# Reshaping a minibinder against a bacterial acyl dehydratase

Our target is a bacterial acyl dehydratase: MERLYFEDCRVGDRASAPARTITEADIVQFAALTGDWHPLHTDAEYAKRTMFGERIAHGLLILAIGTGLLFRSSQNIALPKFSIAAAGLDKVRFVAPTKIGDTIALESEVTQIQAMTADRGLIIARHRMVNQRGEVVLTFTTKTLAQRRPRQEGPSDG

We start from this 89-residue minibinder: GPSIDDIEGVDDDMEKIYKAFVKQEGADPLVLVTKLRNTLFGKVHKRVRNDPSITEEEEDDLYDQAFDKIMDNPKVQEAIRKWRRENGQ

Predicted starting complex, target first:
Amino acid sequence: MERLYFEDCRVGDRASAPARTITEADIVQFAALTGDWHPLHTDAEYAKRTMFGERIAHGLLILAIGTGLLFRSSQNIALPKFSIAAAGLDKVRFVAPTKIGDTIALESEVTQIQAMTADRGLIIARHRMVNQRGEVVLTFTTKTLAQRRPRQEGPSDG
Amino acid sequence: GPSIDDIEGVDDDMEKIYKAFVKQEGADPLVLVTKLRNTLFGKVHKRVRNDPSITEEEEDDLYDQAFDKIMDNPKVQEAIRKWRRENGQ
Repeated sequence: MERLYFEDCRVGDRASAPARTITEADIVQFAALTGDWHPLHTDAEYAKRTMFGERIAHGLLILAIGTGLLFRSSQNIALPKFSIAAAGLDKVRFVAPTKIGDTIALESEVTQIQAMTADRGLIIARHRMVNQRGEVVLTFTTKTLAQRRPRQEGPSDG
Repeated sequence: GPSIDDIEGVDDDMEKIYKAFVKQEGADPLVLVTKLRNTLFGKVHKRVRNDPSITEEEEDDLYDQAFDKIMDNPKVQEAIRKWRRENGQ
């Protein structure tokens, strides 16, 4: 169901997004984009010698992919059509490593709905990225500012 | 409220990880901290998932405690100092 306004979002609403496989190209492109060439992500022989045993993805790459997957969710539970702005990210937690070839999916739940003014409200959702082994690799919270439904008339004016 | 020290295996896993780290010549302590964080945060996540009475505030506190336990560890602090001396010439 299409959500237009703040009032169309409800605590407890859940959604998921299609899975996405993490590739070496993703890591190299993120390293090139950000300048983060730490050998744990980019040097296979270095990474093999570490306790990880192979290269791992940047935590921030996985976060960025996760925020992108929000737009691929089965329902836009926290991103109604008349969203105004991303108000922030909170509680970003890197729970497990992601390796080349891992497939990750986003799972989301609306946890708070906060009216701010007559015209605006805040939608807070918790997200987790889960890999093909059922492990959570990343959790984060989004805060989205959205328009409230315009008032047109009182209940008895008909 | 819930404490990181009540989660099974935290100290044992930290010790195993540190021992593995010191066997790795020239390893950046970033590798040590990353492995410790993933391990402890994974344990916190499982603890919170398995106990629905834990509030969001208590969950946040557990993650903070886990990170503090890592960064306050004298072996972690020494690994960082040694790296800086050897790579900050």

The binder's first helix and the following loop meet target Thr50, Met51 and His38. Its second helix runs from target Phe52 toward Val95 and Val136, while its third faces target Lys91 and Arg93. Every structure and binding outcome we discuss is a computational estimate, and none has been measured. Each candidate changes the working design, our best binder so far, and is compared with it.

## p.Phe21Tyr

We begin in the first helix, where Phe21 rests against target Met51. Adding a hydroxyl is computed to be neutral. Tyrosine keeps the contact, so either ring seems to suit the methionine. Phe21 stays.

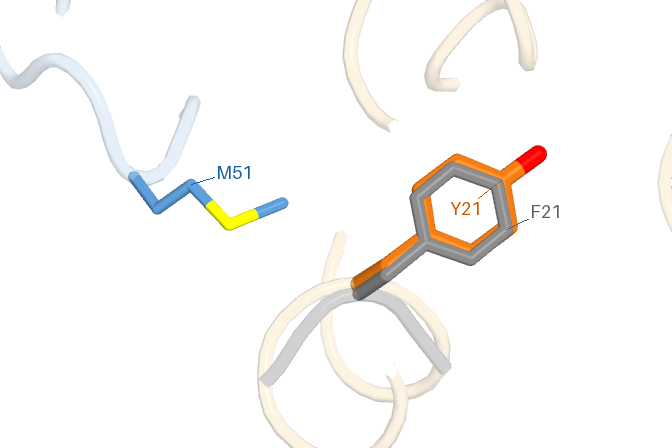
Here is p.Phe21Tyr beside target Met51, with the old side chain gray, the new one orange and target residues blue. Throughout, dashed lines are the polar contacts of just the one model drawn; only those that persist from model to model count as bonds in the text.

## p.Tyr63Phe

Now take a hydroxyl away from Tyr63, which lies against target Arg93 from the third helix. The prediction hardly moves. Phenylalanine meets the same arginine, suggesting that the ring supplies the contact. We keep Tyr63.

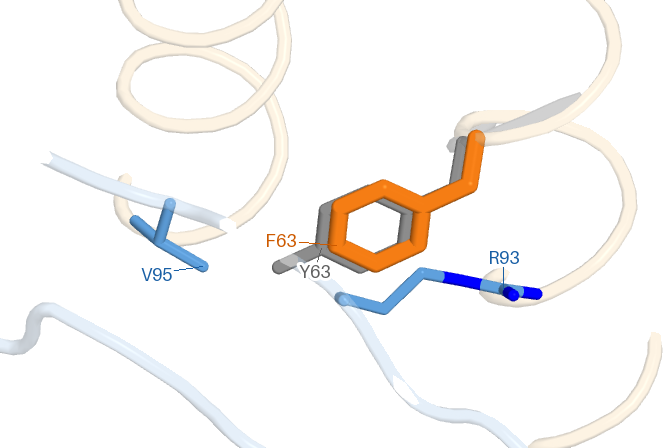
We see p.Tyr63Phe with target Arg93 and Val95.

## p.His45Tyr

In the second helix, His45 touches target Val95 and Val136. Tyrosine here is computed to be favorable and enters the working design. It gives up Val95 but keeps Val136, reaches target Thr139 and hydrogen-bonds to target Arg128. Its longer reach and polar tip probably suit this mixed surface. Binder Glu56 also gains packing against target Lys91.

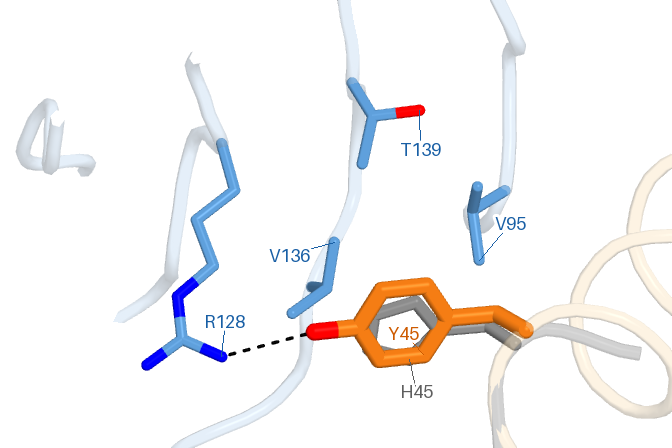
This is p.His45Tyr among target Val95, Arg128, Val136 and Thr139.

## p.Lys35Arg/p.Tyr45Phe/p.Glu59Arg

Lys35 leans on target Met51 and Phe52, Tyr45 bonds to target Arg128, and Glu59 forms a salt bridge with target Arg126. This candidate brings a large predicted loss, with no reliable binding arrangement. Removing the hydroxyl and putting positive charge opposite an arginine could both hurt, but we cannot separate the changes.

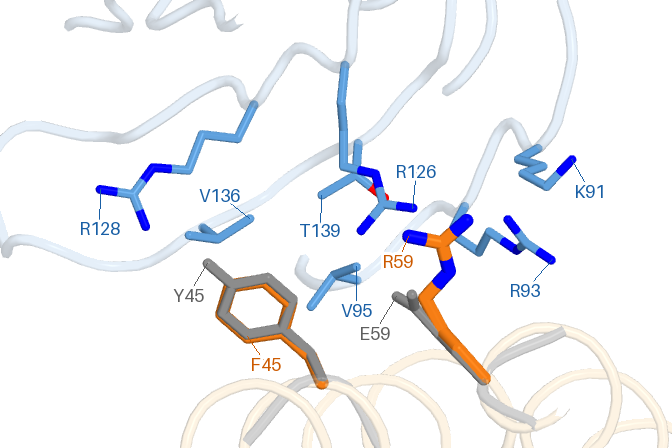
Overlaid on the earlier pose, p.Tyr45Phe/p.Glu59Arg appears near target Arg126, Arg128 and Val136.

## p.Lys35Met/p.Arg37Lys/p.Tyr45Leu

Here Lys35 and Tyr45 change alongside Arg37, their second-helix neighbor that touches target Phe94. The combination is computed to be strongly unfavorable. Met35 preserves the old contacts and Lys37 hydrogen-bonds to the Phe94 backbone, but Leu45 retains only target Val136. Losing the tyrosine's reach is a plausible, unisolated cause.

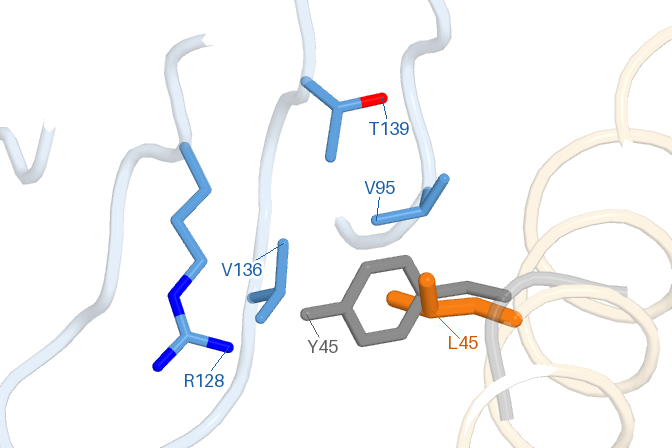
The view shows p.Tyr45Leu with target Val95, Arg128, Val136 and Thr139.

## p.Leu30Tyr

Early in the second helix, Leu30 sits against target His38. Tyrosine yields neither a predicted gain nor a loss, so leucine remains. The ring adds packing on target Leu40 and a hydrogen bond to target His41, while binder Glu56 loses its packing on target Lys91. New contacts need not improve a design.

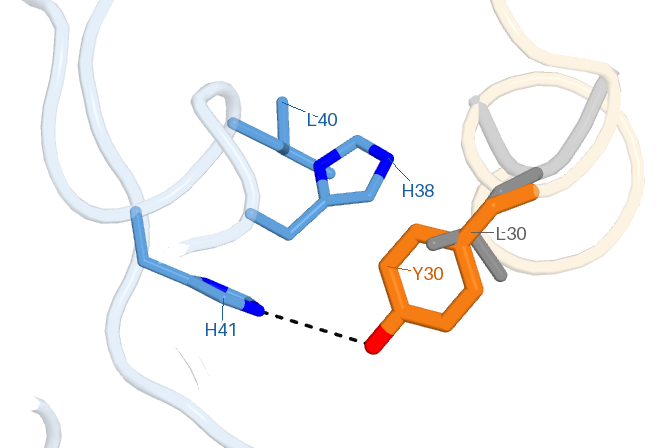
Target His38, Leu40 and His41 surround p.Leu30Tyr.

## p.Val31Tyr/p.Arg37Ile/p.Glu56Tyr

Val31 nestles among target Leu40, Tyr46, Thr50 and Phe52. Arg37 meets target Phe94, and Glu56 pairs with target Lys91. The predicted loss is large, and no convincing pose emerges. Crowding at position 31 and removal of the salt bridge are both possible explanations.

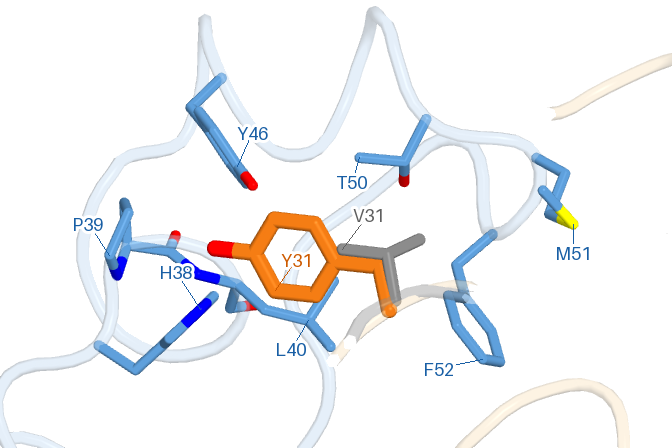
Placed on the earlier pose, p.Val31Tyr is shown with target Leu40, Tyr46, Thr50 and Phe52.

## p.Asn50Glu

Binder Asn50, in the second helix, makes no lasting target contact. The change is computed to be neutral and is left behind. Glutamate finds no partner either, which probably explains the indifference, although binder Glu56 stops packing on target Lys91.

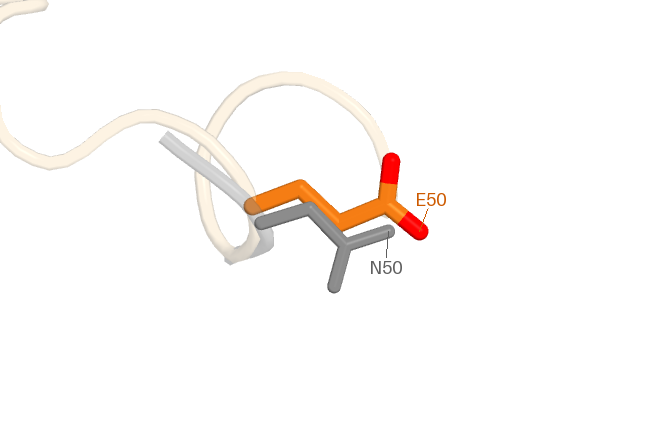
Here p.Asn50Glu has no target residue close enough to draw.

## p.Glu59Ile

What does the third helix's Glu59 contribute through its bridge to target Arg126? Isoleucine gives a predicted loss. It makes no stable contact, and binder Glu56 also lets go of target Lys91. Binder Asn38 gains a hydrogen bond to the target's Phe94 backbone, but this apparently cannot replace the charge pairs.

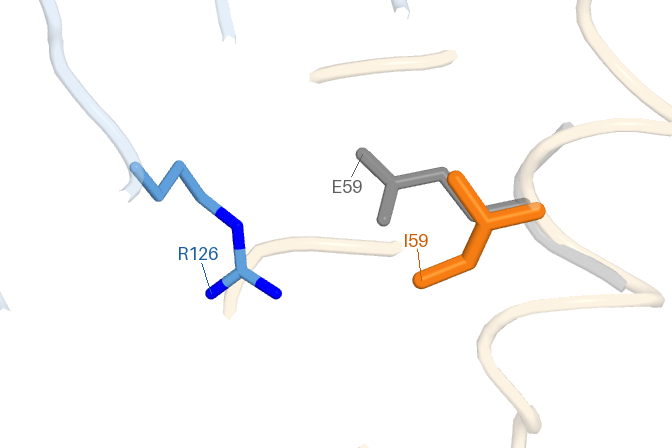
We see p.Glu59Ile opposite target Arg126.

## p.Phe21Glu/p.Thr34Ile/p.Glu59Gln

Phe21 contacts target Met51, Thr34 contacts target Phe52, and Glu59 bridges to target Arg126. Together, these changes are computed to be highly unfavorable. Glu21 and Ile34 keep their partners, but Gln59 only grazes the arginine, and packing on target His38, Tyr46 and Thr50 thins out. The damage may have several sources.

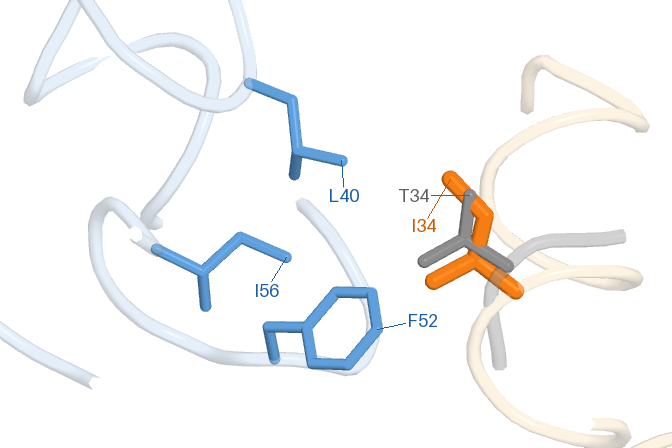
This view places p.Thr34Ile beside target Leu40, Phe52 and Ile56.

## p.Ile17Met/p.Val31Thr/p.Phe41Leu

Ile17 touches target Met51 from the first helix, Val31 occupies its pocket, and Phe41 lies along target Arg93 and Phe94. A large predicted loss follows. Met17 scarcely reaches Met51, Thr31 loses target Phe52, and Leu41 trades Phe94 for target Val95. Poorer nonpolar packing overall is a reasonable inference, even though binder Ala20 now meets Met51.

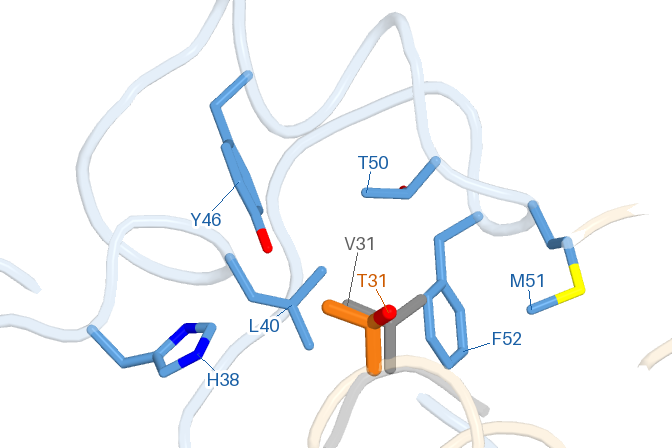
Here p.Val31Thr sits among target Leu40, Tyr46, Thr50 and Phe52.

## p.Glu56Gln

Glu56, in the third helix, both packs and pairs with target Lys91. Its neutral counterpart is computed to be unfavorable. Glutamine keeps the packing but loses the salt bridge. Since the shapes are so similar, charge is the likely reason.

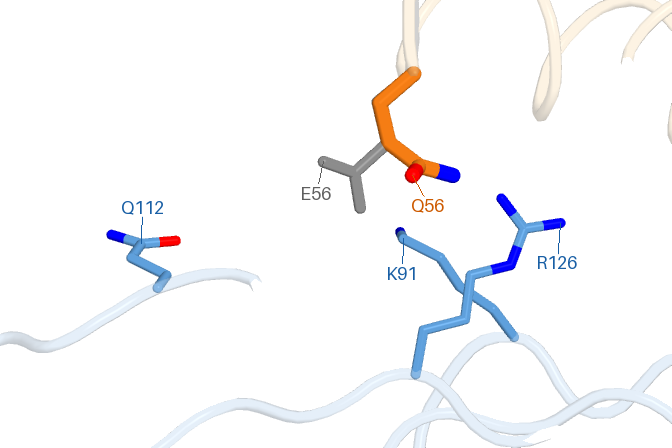
Target Lys91, Gln112 and Arg126 are drawn around p.Glu56Gln.

## p.Gln24Leu/p.Ala27Met/p.Val31Phe

In the binder's loop, Gln24 rests on target Thr50 and Ala27 brushes target Tyr46, close to Val31's pocket. We get a large predicted loss. Leu24 adds target Met51 and Met27 meets Thr50, but Phe31 exchanges target Thr50 and Phe52 for His38. Binder Asp28 and Leu30 lose that histidine, suggesting that the added bulk displaces this region.

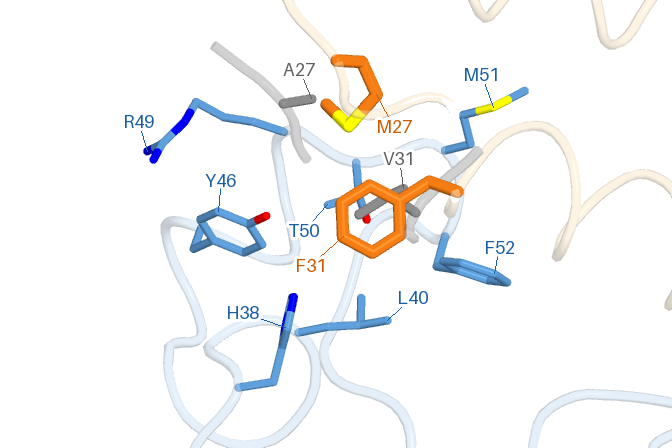
The close-up shows p.Ala27Met/p.Val31Phe near target His38, Tyr46, Thr50 and Phe52.

## p.Phe21Lys

We return to Phe21 and its contact with target Met51. Lysine produces a predicted loss. It still touches the methionine, but a flexible, charged chain probably covers it less well than a ring. Binder Glu56 also loses packing on target Lys91.

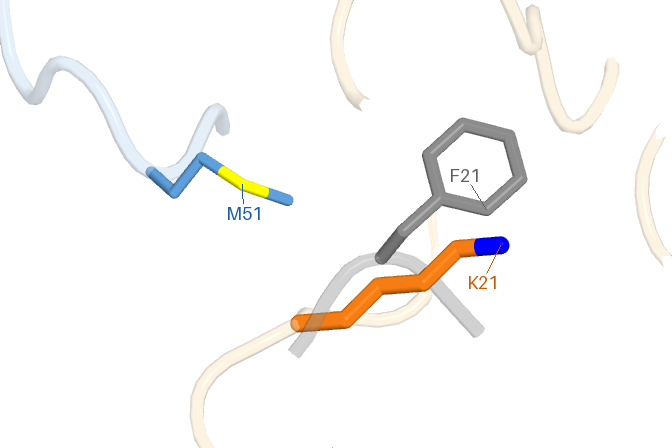
Here is p.Phe21Lys against target Met51.

## p.Gln24Glu/p.Ala27Thr/p.Gly42Ser

Gln24 lies on target Thr50, while Ala27 and the second helix's Gly42 only skim target Tyr46 and Val95, respectively. The result is a predicted gain, and all three changes join the working design. Glu24 keeps Thr50 and hydrogen-bonds to the target's Met51 backbone, Thr27 settles against Tyr46, and Ser42 remains marginal. A better-seated loop may explain this, though no single change can take the credit.

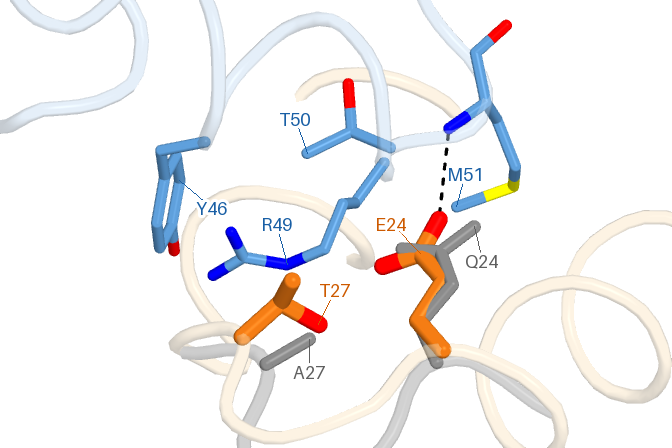
We see p.Gln24Glu/p.Ala27Thr with target Tyr46, Arg49, Thr50 and Met51.

## p.Phe21Ile/p.Val31Met/p.Glu59Asp

These changes affect Phe21 on target Met51, Val31 in its pocket, and Glu59 opposite target Arg126. The candidate is computed to be severely unfavorable, and its placement is too uncertain to read contacts from. Aspartate keeps the charge with less reach, but the lost ring or longer methionine could matter just as much.

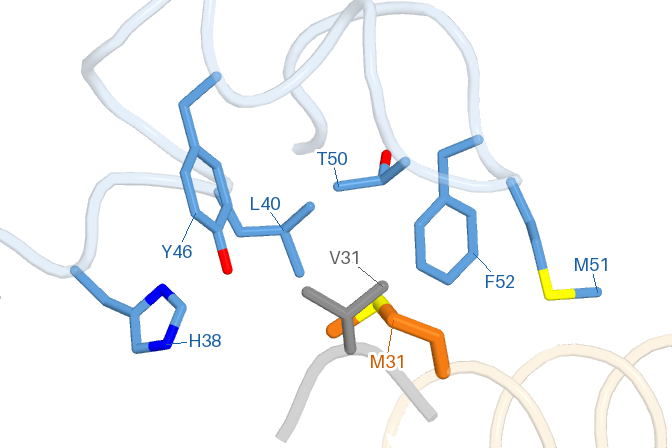
Superimposed on the earlier pose, p.Val31Met appears among target Leu40, Tyr46, Thr50 and Phe52.

## p.Gly26Ala/p.Val31Ile/p.Tyr45Lys

Loop residue Gly26 grazes target Tyr46, Val31 packs against it, and Tyr45 bonds to target Arg128. The predicted loss is large. Ala26 has no steady partner, Ile31 swaps Tyr46 for target Met51, and binder Thr27 and Asp28 lose Tyr46 too. Lys45 keeps target Val136 but brings positive charge near target Arg126 and Arg128. Repulsion and a loosened loop probably outweigh new contacts with target Phe94 and Val95.

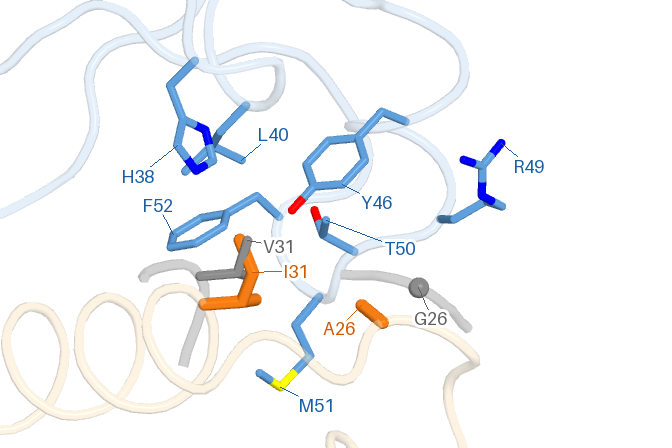
This is p.Gly26Ala/p.Val31Ile near target Leu40, Tyr46, Met51 and Phe52.

## The resulting design

The best design carries p.Gln24Glu/p.Ala27Thr/p.Gly42Ser/p.His45Tyr. It shows a large predicted gain over the start, with a confidently modelled interface.

Its sequence is: GPSIDDIEGVDDDMEKIYKAFVKEEGTDPLVLVTKLRNTLFSKVYKRVRNDPSITEEEEDDLYDQAFDKIMDNPKVQEAIRKWRRENGQ

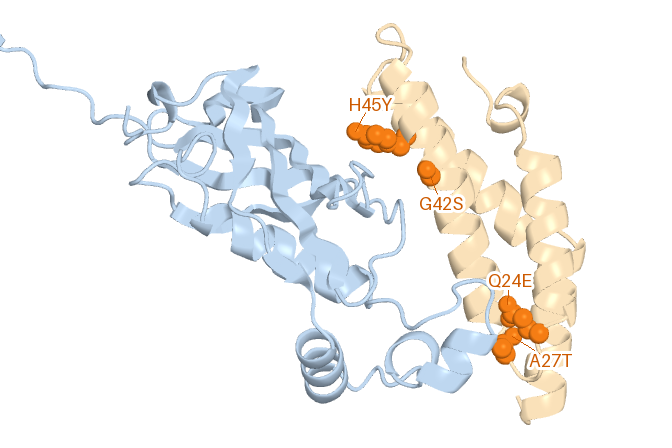
The whole complex shows the target in pale blue and the binder in pale orange, with side chains that differ from the start as orange spheres.

## What this target wants

The predictions favor tyrosine at binder position 45, reaching target Val136 and Thr139 and bonding to Arg128. They favor glutamates at 56 and 59, paired with target Lys91 and Arg126. Avoid removing those charges, and be wary of adding positive ones nearby.

Against target Met51, the predictions favor an aromatic ring at 21 over lysine. Valine at 31 appears suited to the pocket of target Leu40, Tyr46, Thr50 and Phe52. Every replacement comes with a large predicted loss, though always alongside other changes. In the loop, Glu24 and Thr27 are favored as a package with Ser42, while the bulkier nonpolar combination is not. Positions 30, 50 and 63 tolerate the changes tried, without predicted benefit.